The target is a bacterial HTH arsR-type domain-containing protein, or one domain of it: MDEMYIDALKALSDPTRLRLFWLVVDAGQRINVAEAMDVIGDTQYNVSRNLKMLHKAGLLTLEKKGKWVYYTLKEQSAPHCQALVNSVKFLPKETFSDVSTRCMMRLSMRVNGECVVGANSEQWLAALEAE

The starting design is a minibinder of 74 residues: QMFKDLSPEQKREVYKTRVRNLARNYAKLTDERNKRMLRKAIKYFAKHLTREQVVKILREEGIFVTEEVLKQFM

This is the structural model for those sequences.
């Protein structure tokens, strides 16, 4: 009872996990580990571990499709999880605007809605550095 | 399937898809900083396309294209 709520709060009390949770909320669709790595700018180990912690806390659901592990918001989640989603949506739009823009850039690389490019691809890195 | 294994025409279609997806998102933005970031990304992928191809894609996604506007994407 109280443990599930405390676990969700603990899961979101870390800056990296909060950014990852925000990413999934803002994207409004499933995001795989490779895409999250590119958007956040972090290692596979850190991104995968933190997404798993958000999943264990009841905030995200996980699906394997081919070689990709996807995360989305858990539908029909507990009321406290729904409240936490809403609280993140109330953060100032500027709080994670770079994450939002990088997500738009990264998901543009999908073909027919499917991820076809792994993390740290030459084309992603070049697009990120473009002036 | 790997990008480097694609034919020149297949690569061109991938670049068109990326420019189109970015342009669609660009048209929804109001914040100038984020718009500038998407313009830079479009410019990078547009290097692989002709001027005519880029103009067509931008217009299809609802962006008004003048010479001045096009300089921001190419």
């Amino acid at each position: 009872m109280d443990e599930m709520y405390i676990d969700a709060l603990k899961a979101l009390s870390d800056p990296t996990r909060l950014r990852l949770f925000w990413l999934v909320v803002d994207a409004g669709q499933r995001i795989n580990v490779a895409e999250a790595m590119d958007v956040i700018g972090d290692t596979q180990y850190n991104v995968s571990r933190n997404l798993k912690m958000l999943h264990k806390a009841g905030l995200l659901t996980l699906e394997k499709k081919g070689k990709w592990v996807y995360y989305t918001l858990k539908e029909q989640s507990a009321p406290h999880c729904q409240a936490l989603v809403n609280s993140v949506k109330f953060l100032p739009k500027e709080t994670f605007s770079d994450v939002s823009t990088r997500c738009m850039m990264r998901l543009s690389m999908r073909v027919n809605g499917e991820c076809v490019v792994g993390a740290n691809s030459e084309q992603w890195l070049a697009a990120l550095e473009a002036e | 399937q790997m990008f480097k294994d694609l034919s020149p025409e297949q690569k061109r279609e991938v670049y068109k898809t990326r420019v189109r997806n970015l342009a669609r998102n660009y048209a929804k933005l109001t914040d100038e900083r984020n718009k500038r970031m998407l313009r830079k990304a479009i410019k990078y992928f547009a290097k692989h396309l002709t001027r005519e191809q880029v103009v067509k894609i931008l217009r299809e996604e609802g962006i008004f294209v003048t010479e001045e506007v096009l300089k921001q994407f190419m």

The site on the target consists of a helical stretch from Asp98 to Met109, a loop containing Val111, Val116 and Val117, and a later helix bearing Gln123, Ala126 and Ala127, with Lys67, Trp68, Ala130 and Glu131 also taking part. All structures and effects below are predictions, and none draws on binding measurements.

Each candidate makes one substitution in the parent sequence, the best binder design up to that point. The starting design has no reliably modelled position on the target.

## Candidate 1: position 18

What happens on changing Arg18 to Lys in the binder's first helix?

Result: The substitution is predicted to impair binding, so Arg18 stays. Lysine keeps the positive charge but lacks arginine's flat guanidinium group. Neither version docks convincingly, so no contacts are available to explain the difference.

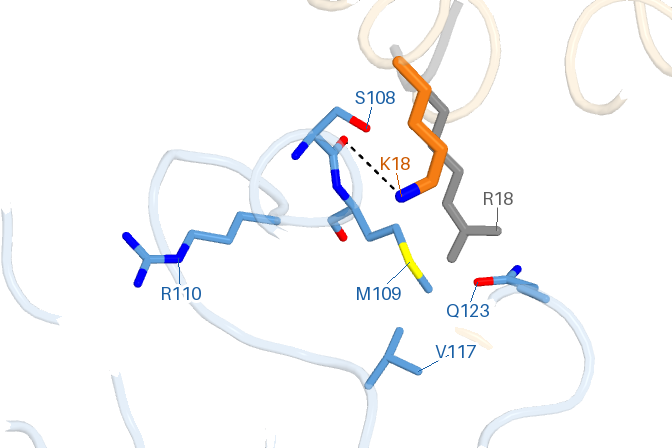
Arg18 to Lys, with the old side chain in gray, the new one in orange, and target residues including Met109, Val117 and Gln123 in blue. Only one of the repeated predictions is pictured each time, with dashes for its possible hydrogen bonds; the text follows the consensus of the predictions, so the two can differ.

## Candidate 2: position 37

How does the design respond to Met37 to Gln in its second helix?

Result: This candidate is a poorer predicted binder and is set aside. A polar amide replaces a hydrophobic side chain of similar length. The position may need nonpolar surface, although the placement of both designs is too uncertain to confirm this.

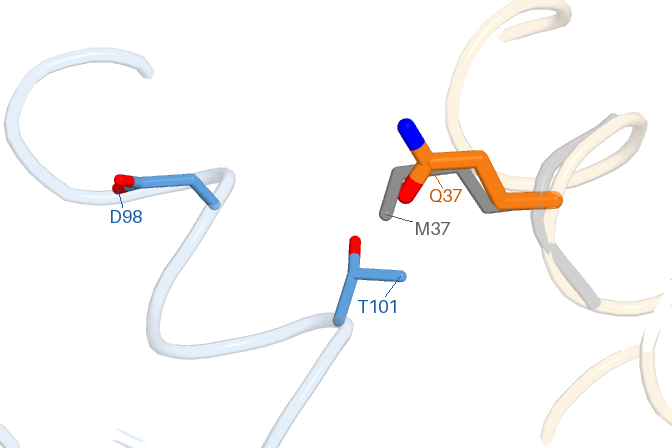
Met37 to Gln, with target Asp98 and Thr101.

## Candidate 3: position 29

What is the effect of Leu29 to Arg, in the loop after the binder's first helix?

Result: Affinity is expected to fall, and Leu29 is retained. A long, charged side chain is harder to bury than leucine, which is one possible cause. With no dependable complex before or after, that remains a guess.

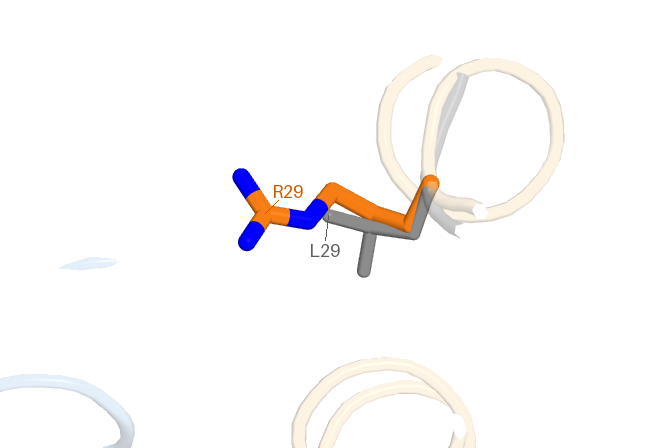
Leu29 to Arg, with the old binder superimposed on the new pose and no target residue near enough to draw.

## Candidate 4: position 22

How does Leu22 to Thr, in the binder's first helix, compare with the parent sequence?

Result: By the model, it is less likely to bind, so leucine remains. Again neither design has a trustworthy placement. Threonine is shorter, more polar and less suited to a helix, and any of these properties could contribute.

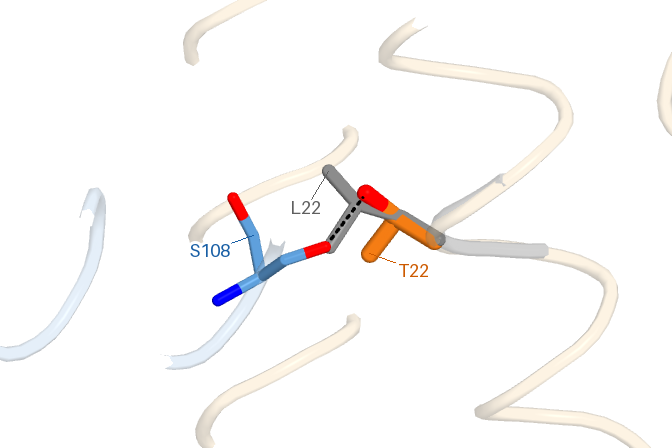
Leu22 to Thr beside target Ser108, with the old binder overlaid on the new pose.

## Candidate 5: position 21

What follows from changing the binder's Asn21 to Ser in the same helix?

Result: Serine is predicted to destabilize the complex and is not kept. Both side chains can form hydrogen bonds, though serine has less reach. The docking stays unresolved, leaving the cause open.

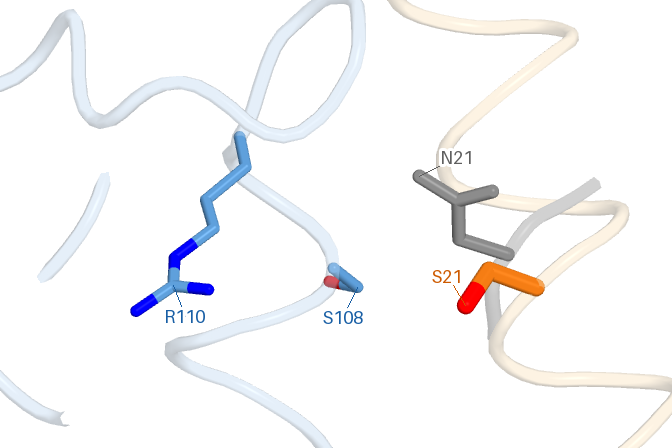
Asn21 to Ser, with target Ser108 and Arg110.

## Candidate 6: position 44

What does Tyr44 to Ala do in the binder's second helix?

Result: It is predicted to improve binding greatly, and this candidate becomes the parent sequence. The tyrosine version has no well-defined position on the target, whereas the alanine version docks with Ala44 against target Ala127. A likely explanation is that the helices must approach closely here, leaving room for a methyl group but not an aromatic ring.

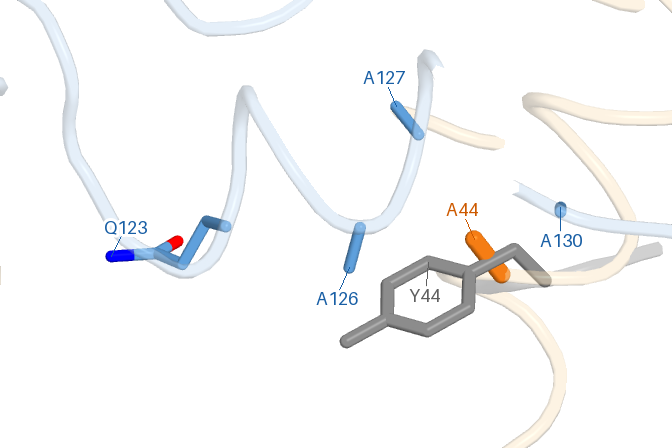
Tyr44 to Ala, with target Gln123, Ala126, Ala127 and Ala130.

## Candidate 7: position 34

What happens with Asn34 to Ala, near the start of the binder's second helix?

Result: The substitution is expected to enhance affinity and is carried forward. Asn34 rests on target Thr101 and hydrogen-bonds to it, while Ala34 keeps only the packing. Binder Leu38 also loses contact with target Thr101 and Met105. These losses do not explain the gain, which may come from alanine's strong preference for helices.

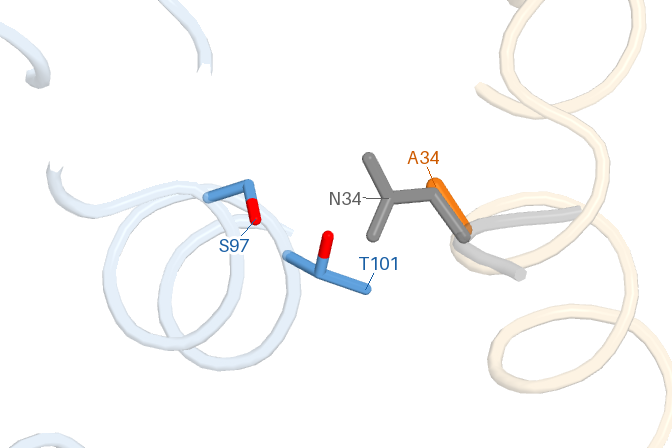
Asn34 to Ala, with target Ser97 and Thr101.

## Candidate 8: position 44

How does the binder fare with Ala44 to Thr in its second helix?

Result: It is a poorer predicted binder, so Ala44 stays. Alanine touches target Ala127, and threonine reaches Ala126 as well, while binder Lys40 gains a hydrogen bond to the backbone of target Glu131. The added contacts do not translate into a better design. Together with the tyrosine version, this suggests that the tight approach favors a small side chain.

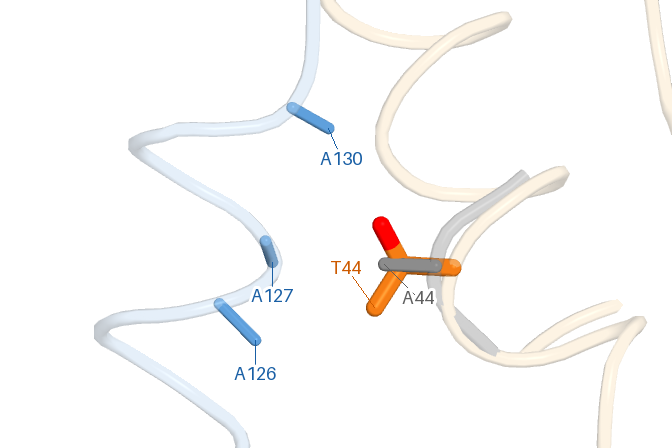
Ala44 to Thr, with target Ala126, Ala127 and Ala130.

## Candidate 9: position 22

What is the consequence of Leu22 to Met in the binder's first helix?

Result: A large destabilization of the complex is predicted, and Leu22 is kept. Leucine lies against target Met105 and Ser108, but with methionine the binder can no longer be placed reliably. Since threonine also fares worse, the position seems to need leucine's particular size and shape as well as its hydrophobicity.

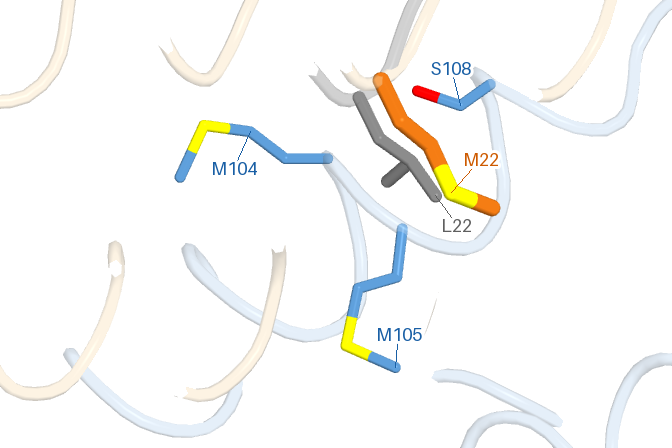
Leu22 to Met, with target Met104, Met105 and Ser108.

## Candidate 10: position 18

What comes of Arg18 to Gly in the binder's first helix?

Result: Glycine is expected to reduce affinity, and the parent sequence stands. Arg18 lies on target Met109 and hydrogen-bonds to Gln123, whereas glycine only grazes Ser108. Binder Tyr15 and Asn25 gain hydrogen bonds to target Gln123 and Ser108, respectively, but binder Phe45 loses contact with target Ala127. The new bonds apparently cannot make up for the missing side chain, and glycine may also loosen the helix.

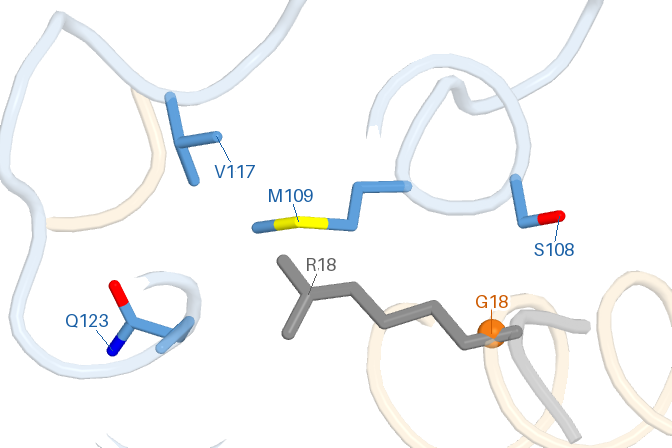
Arg18 to Gly, with target Ser108, Met109, Val117 and Gln123.

## Candidate 11: position 45

How does Phe45 to Glu, in the binder's second helix, affect the complex?

Result: The candidate is far less likely to bind, by the model, and is dropped. Phe45 sits against target Met109, Gln123 and Ala127, and with glutamate no credible docking remains. The ring probably covers a largely nonpolar patch, where a carboxylate would have to shed water without a compensating charge.

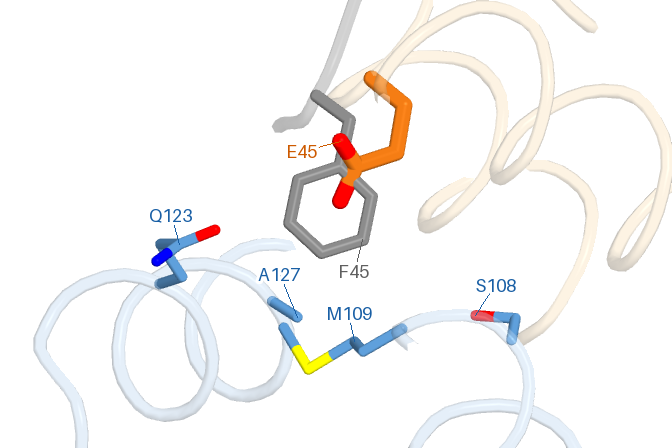
Phe45 to Glu, with target Ser108, Met109, Gln123 and Ala127.

## Candidate 12: position 1

What does Gln1 to Asp do at the binder's N-terminus?

Result: It is predicted to impair binding severely, so Gln1 stays. Glutamine only brushes target Val116, and aspartate makes similarly faint contact with target Lys67, Val116 and Val117. The larger changes are next door: binder Met2 leaves target Trp68 and Val117, and binder Phe3 loses its backbone hydrogen bond with the backbone of target Val116. Aspartate thus appears to dislodge the terminal segment.

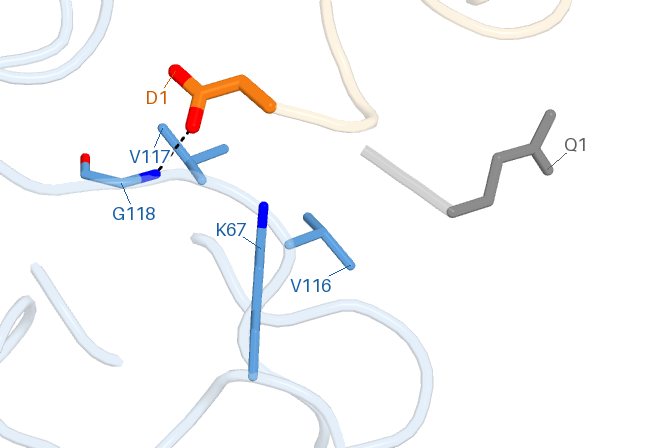
Gln1 to Asp near target Lys67, Val116, Val117 and Gly118, with the old binder superimposed on the new pose.

## Candidate 13: position 18

What is the effect of Arg18 to Trp in the binder's first helix?

Result: Tryptophan is predicted to stabilize the complex and joins the parent sequence. Arginine's hydrogen bond to target Gln123 gives way to one with the Met109 backbone, and packing extends from Met109 to Val116, Val117 and Gln123. The indole plausibly suits this spot by combining a broad nonpolar face with a hydrogen-bond donor, a pairing that arginine, lysine and glycine lack.

Elsewhere, binder Tyr15 meets target Gln123, binder Asn21 hydrogen-bonds to the backbone of target Arg110, and binder Asn25 bonds to target Ser108. Binder Ala41 loses contact with target Met105.

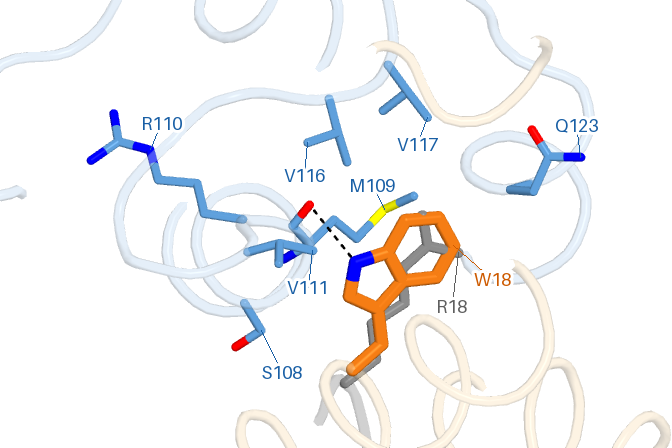
Arg18 to Trp, with target residues including Met109, Val116, Val117 and Gln123.

## Candidate 14: position 21

How does Asn21 to Thr, in the binder's first helix, compare with the parent sequence?

Result: Predicted binding is about the same, and Asn21 is retained. Threonine still leans on target Ser108 but gives up asparagine's hydrogen bonds to the backbone of Ser108 and Arg110. Those bonds may offer little net benefit, perhaps because water can replace them.

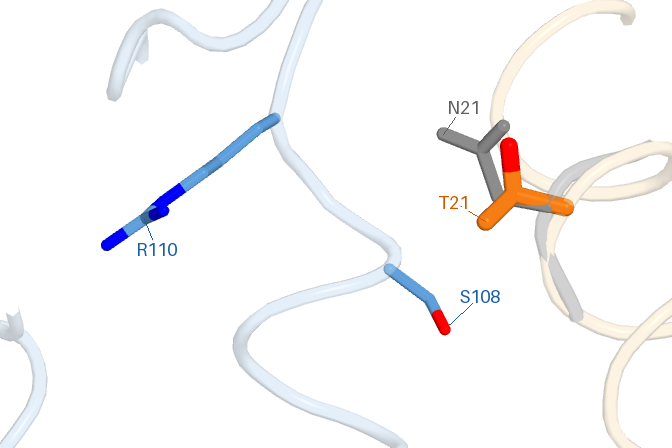
Asn21 to Thr, with target Ser108 and Arg110.

## Candidate 15: position 21

What happens with Asn21 to Gly at the same binder position?

Result: Expected affinity hardly changes, so the parent sequence stands. Glycine lacks the hydrogen bonds and only skims target Ser108, which suggests that this side chain is dispensable in the present design. The earlier setback with serine arises in a different, unreliably docked background and remains unexplained.

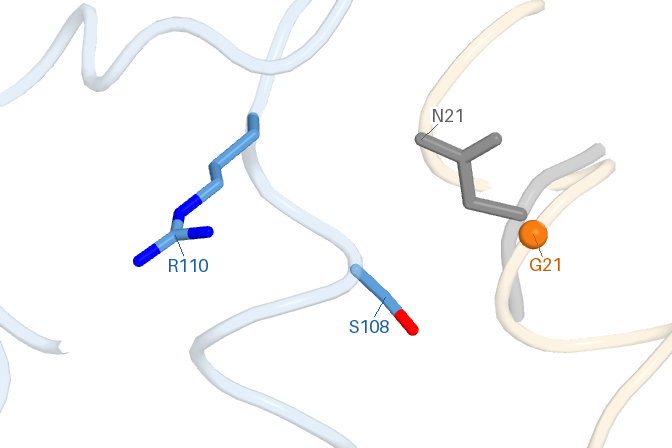
Asn21 to Gly, with target Ser108 and Arg110.

## Candidate 16: position 33

What follows from Arg33 to Lys in the binder's second helix?

Result: The candidate is about as likely to bind, by the model, and Arg33 stays. Arginine forms a salt bridge with target Asp98, while lysine finds no consistent partner. This ion pair, at one end of the site, seems to contribute little.

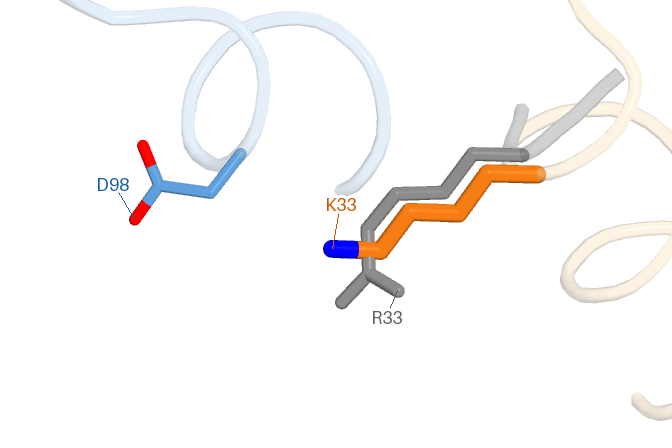
Arg33 to Lys, with target Asp98.

## Candidate 17: position 38

How does the binder respond to Leu38 to Val in its second helix?

Result: The predicted stability of the complex is essentially unchanged, and Leu38 remains. Both side chains contact target Met104 and Met105. These flexible methionines can probably adjust to a smaller hydrophobic partner.

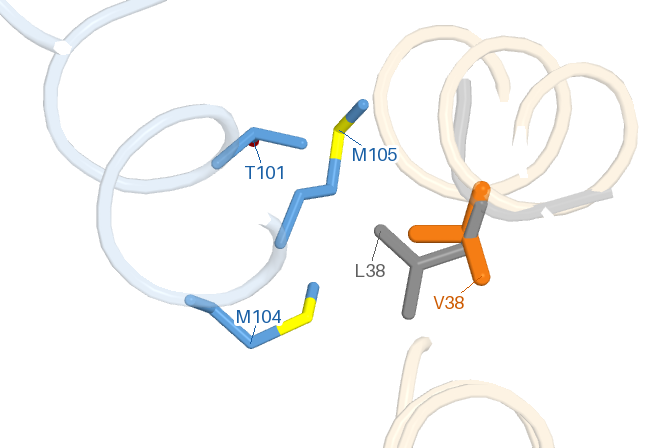
Leu38 to Val, with target Thr101, Met104 and Met105.

## The best design and what the target favors

Candidate 13 is the best overall and a far better predicted binder than the start. It combines Tyr44 to Ala, Asn34 to Ala and Arg18 to Trp: QMFKDLSPEQKREVYKTWVRNLARNYAKLTDERAKRMLRKAIKAFAKHLTREQVVKILREEGIFVTEEVLKQFM

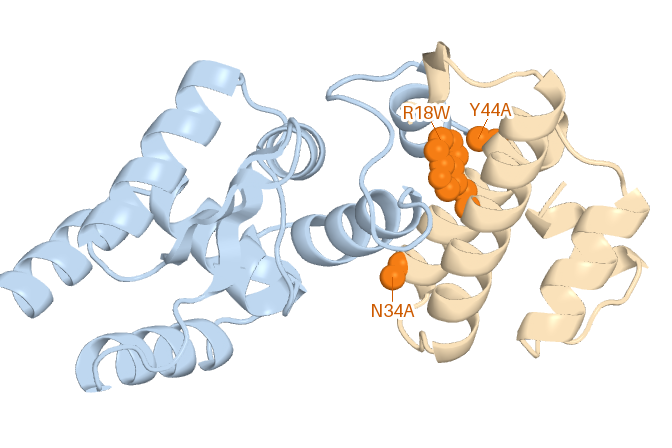
The whole final complex, with the target in pale blue, the binder in pale orange, and side chains that differ from the start as orange spheres.

The predictions favor a closely fitted, mostly hydrophobic interface. In the binder's first helix, they prefer tryptophan at 18, spanning target Met109, Val116, Val117 and Gln123, and leucine at 22, against target Met105 and Ser108. In the second helix, they prefer aromatic Phe45 over target Met109, Gln123 and Ala127, with small alanines at 44 and 34, facing target Ala126 or Ala127 and Thr101, respectively. The binder's N-terminus also appears important, with Met2 against target Trp68, Val116 and Val117, and the Phe3 backbone paired with target Val116.

Binder positions 21, 33 and 38 tolerate the substitutions tried in the best design, even where hydrogen bonds or a salt bridge disappear. Hydrophobic Leu29 and Met37 are preferred to arginine and glutamine, though that evidence comes from designs with uncertain docking. The predictions argue against larger side chains at 44, lysine or glycine at 18, threonine or methionine at 22, glutamate at 45 and aspartate at 1.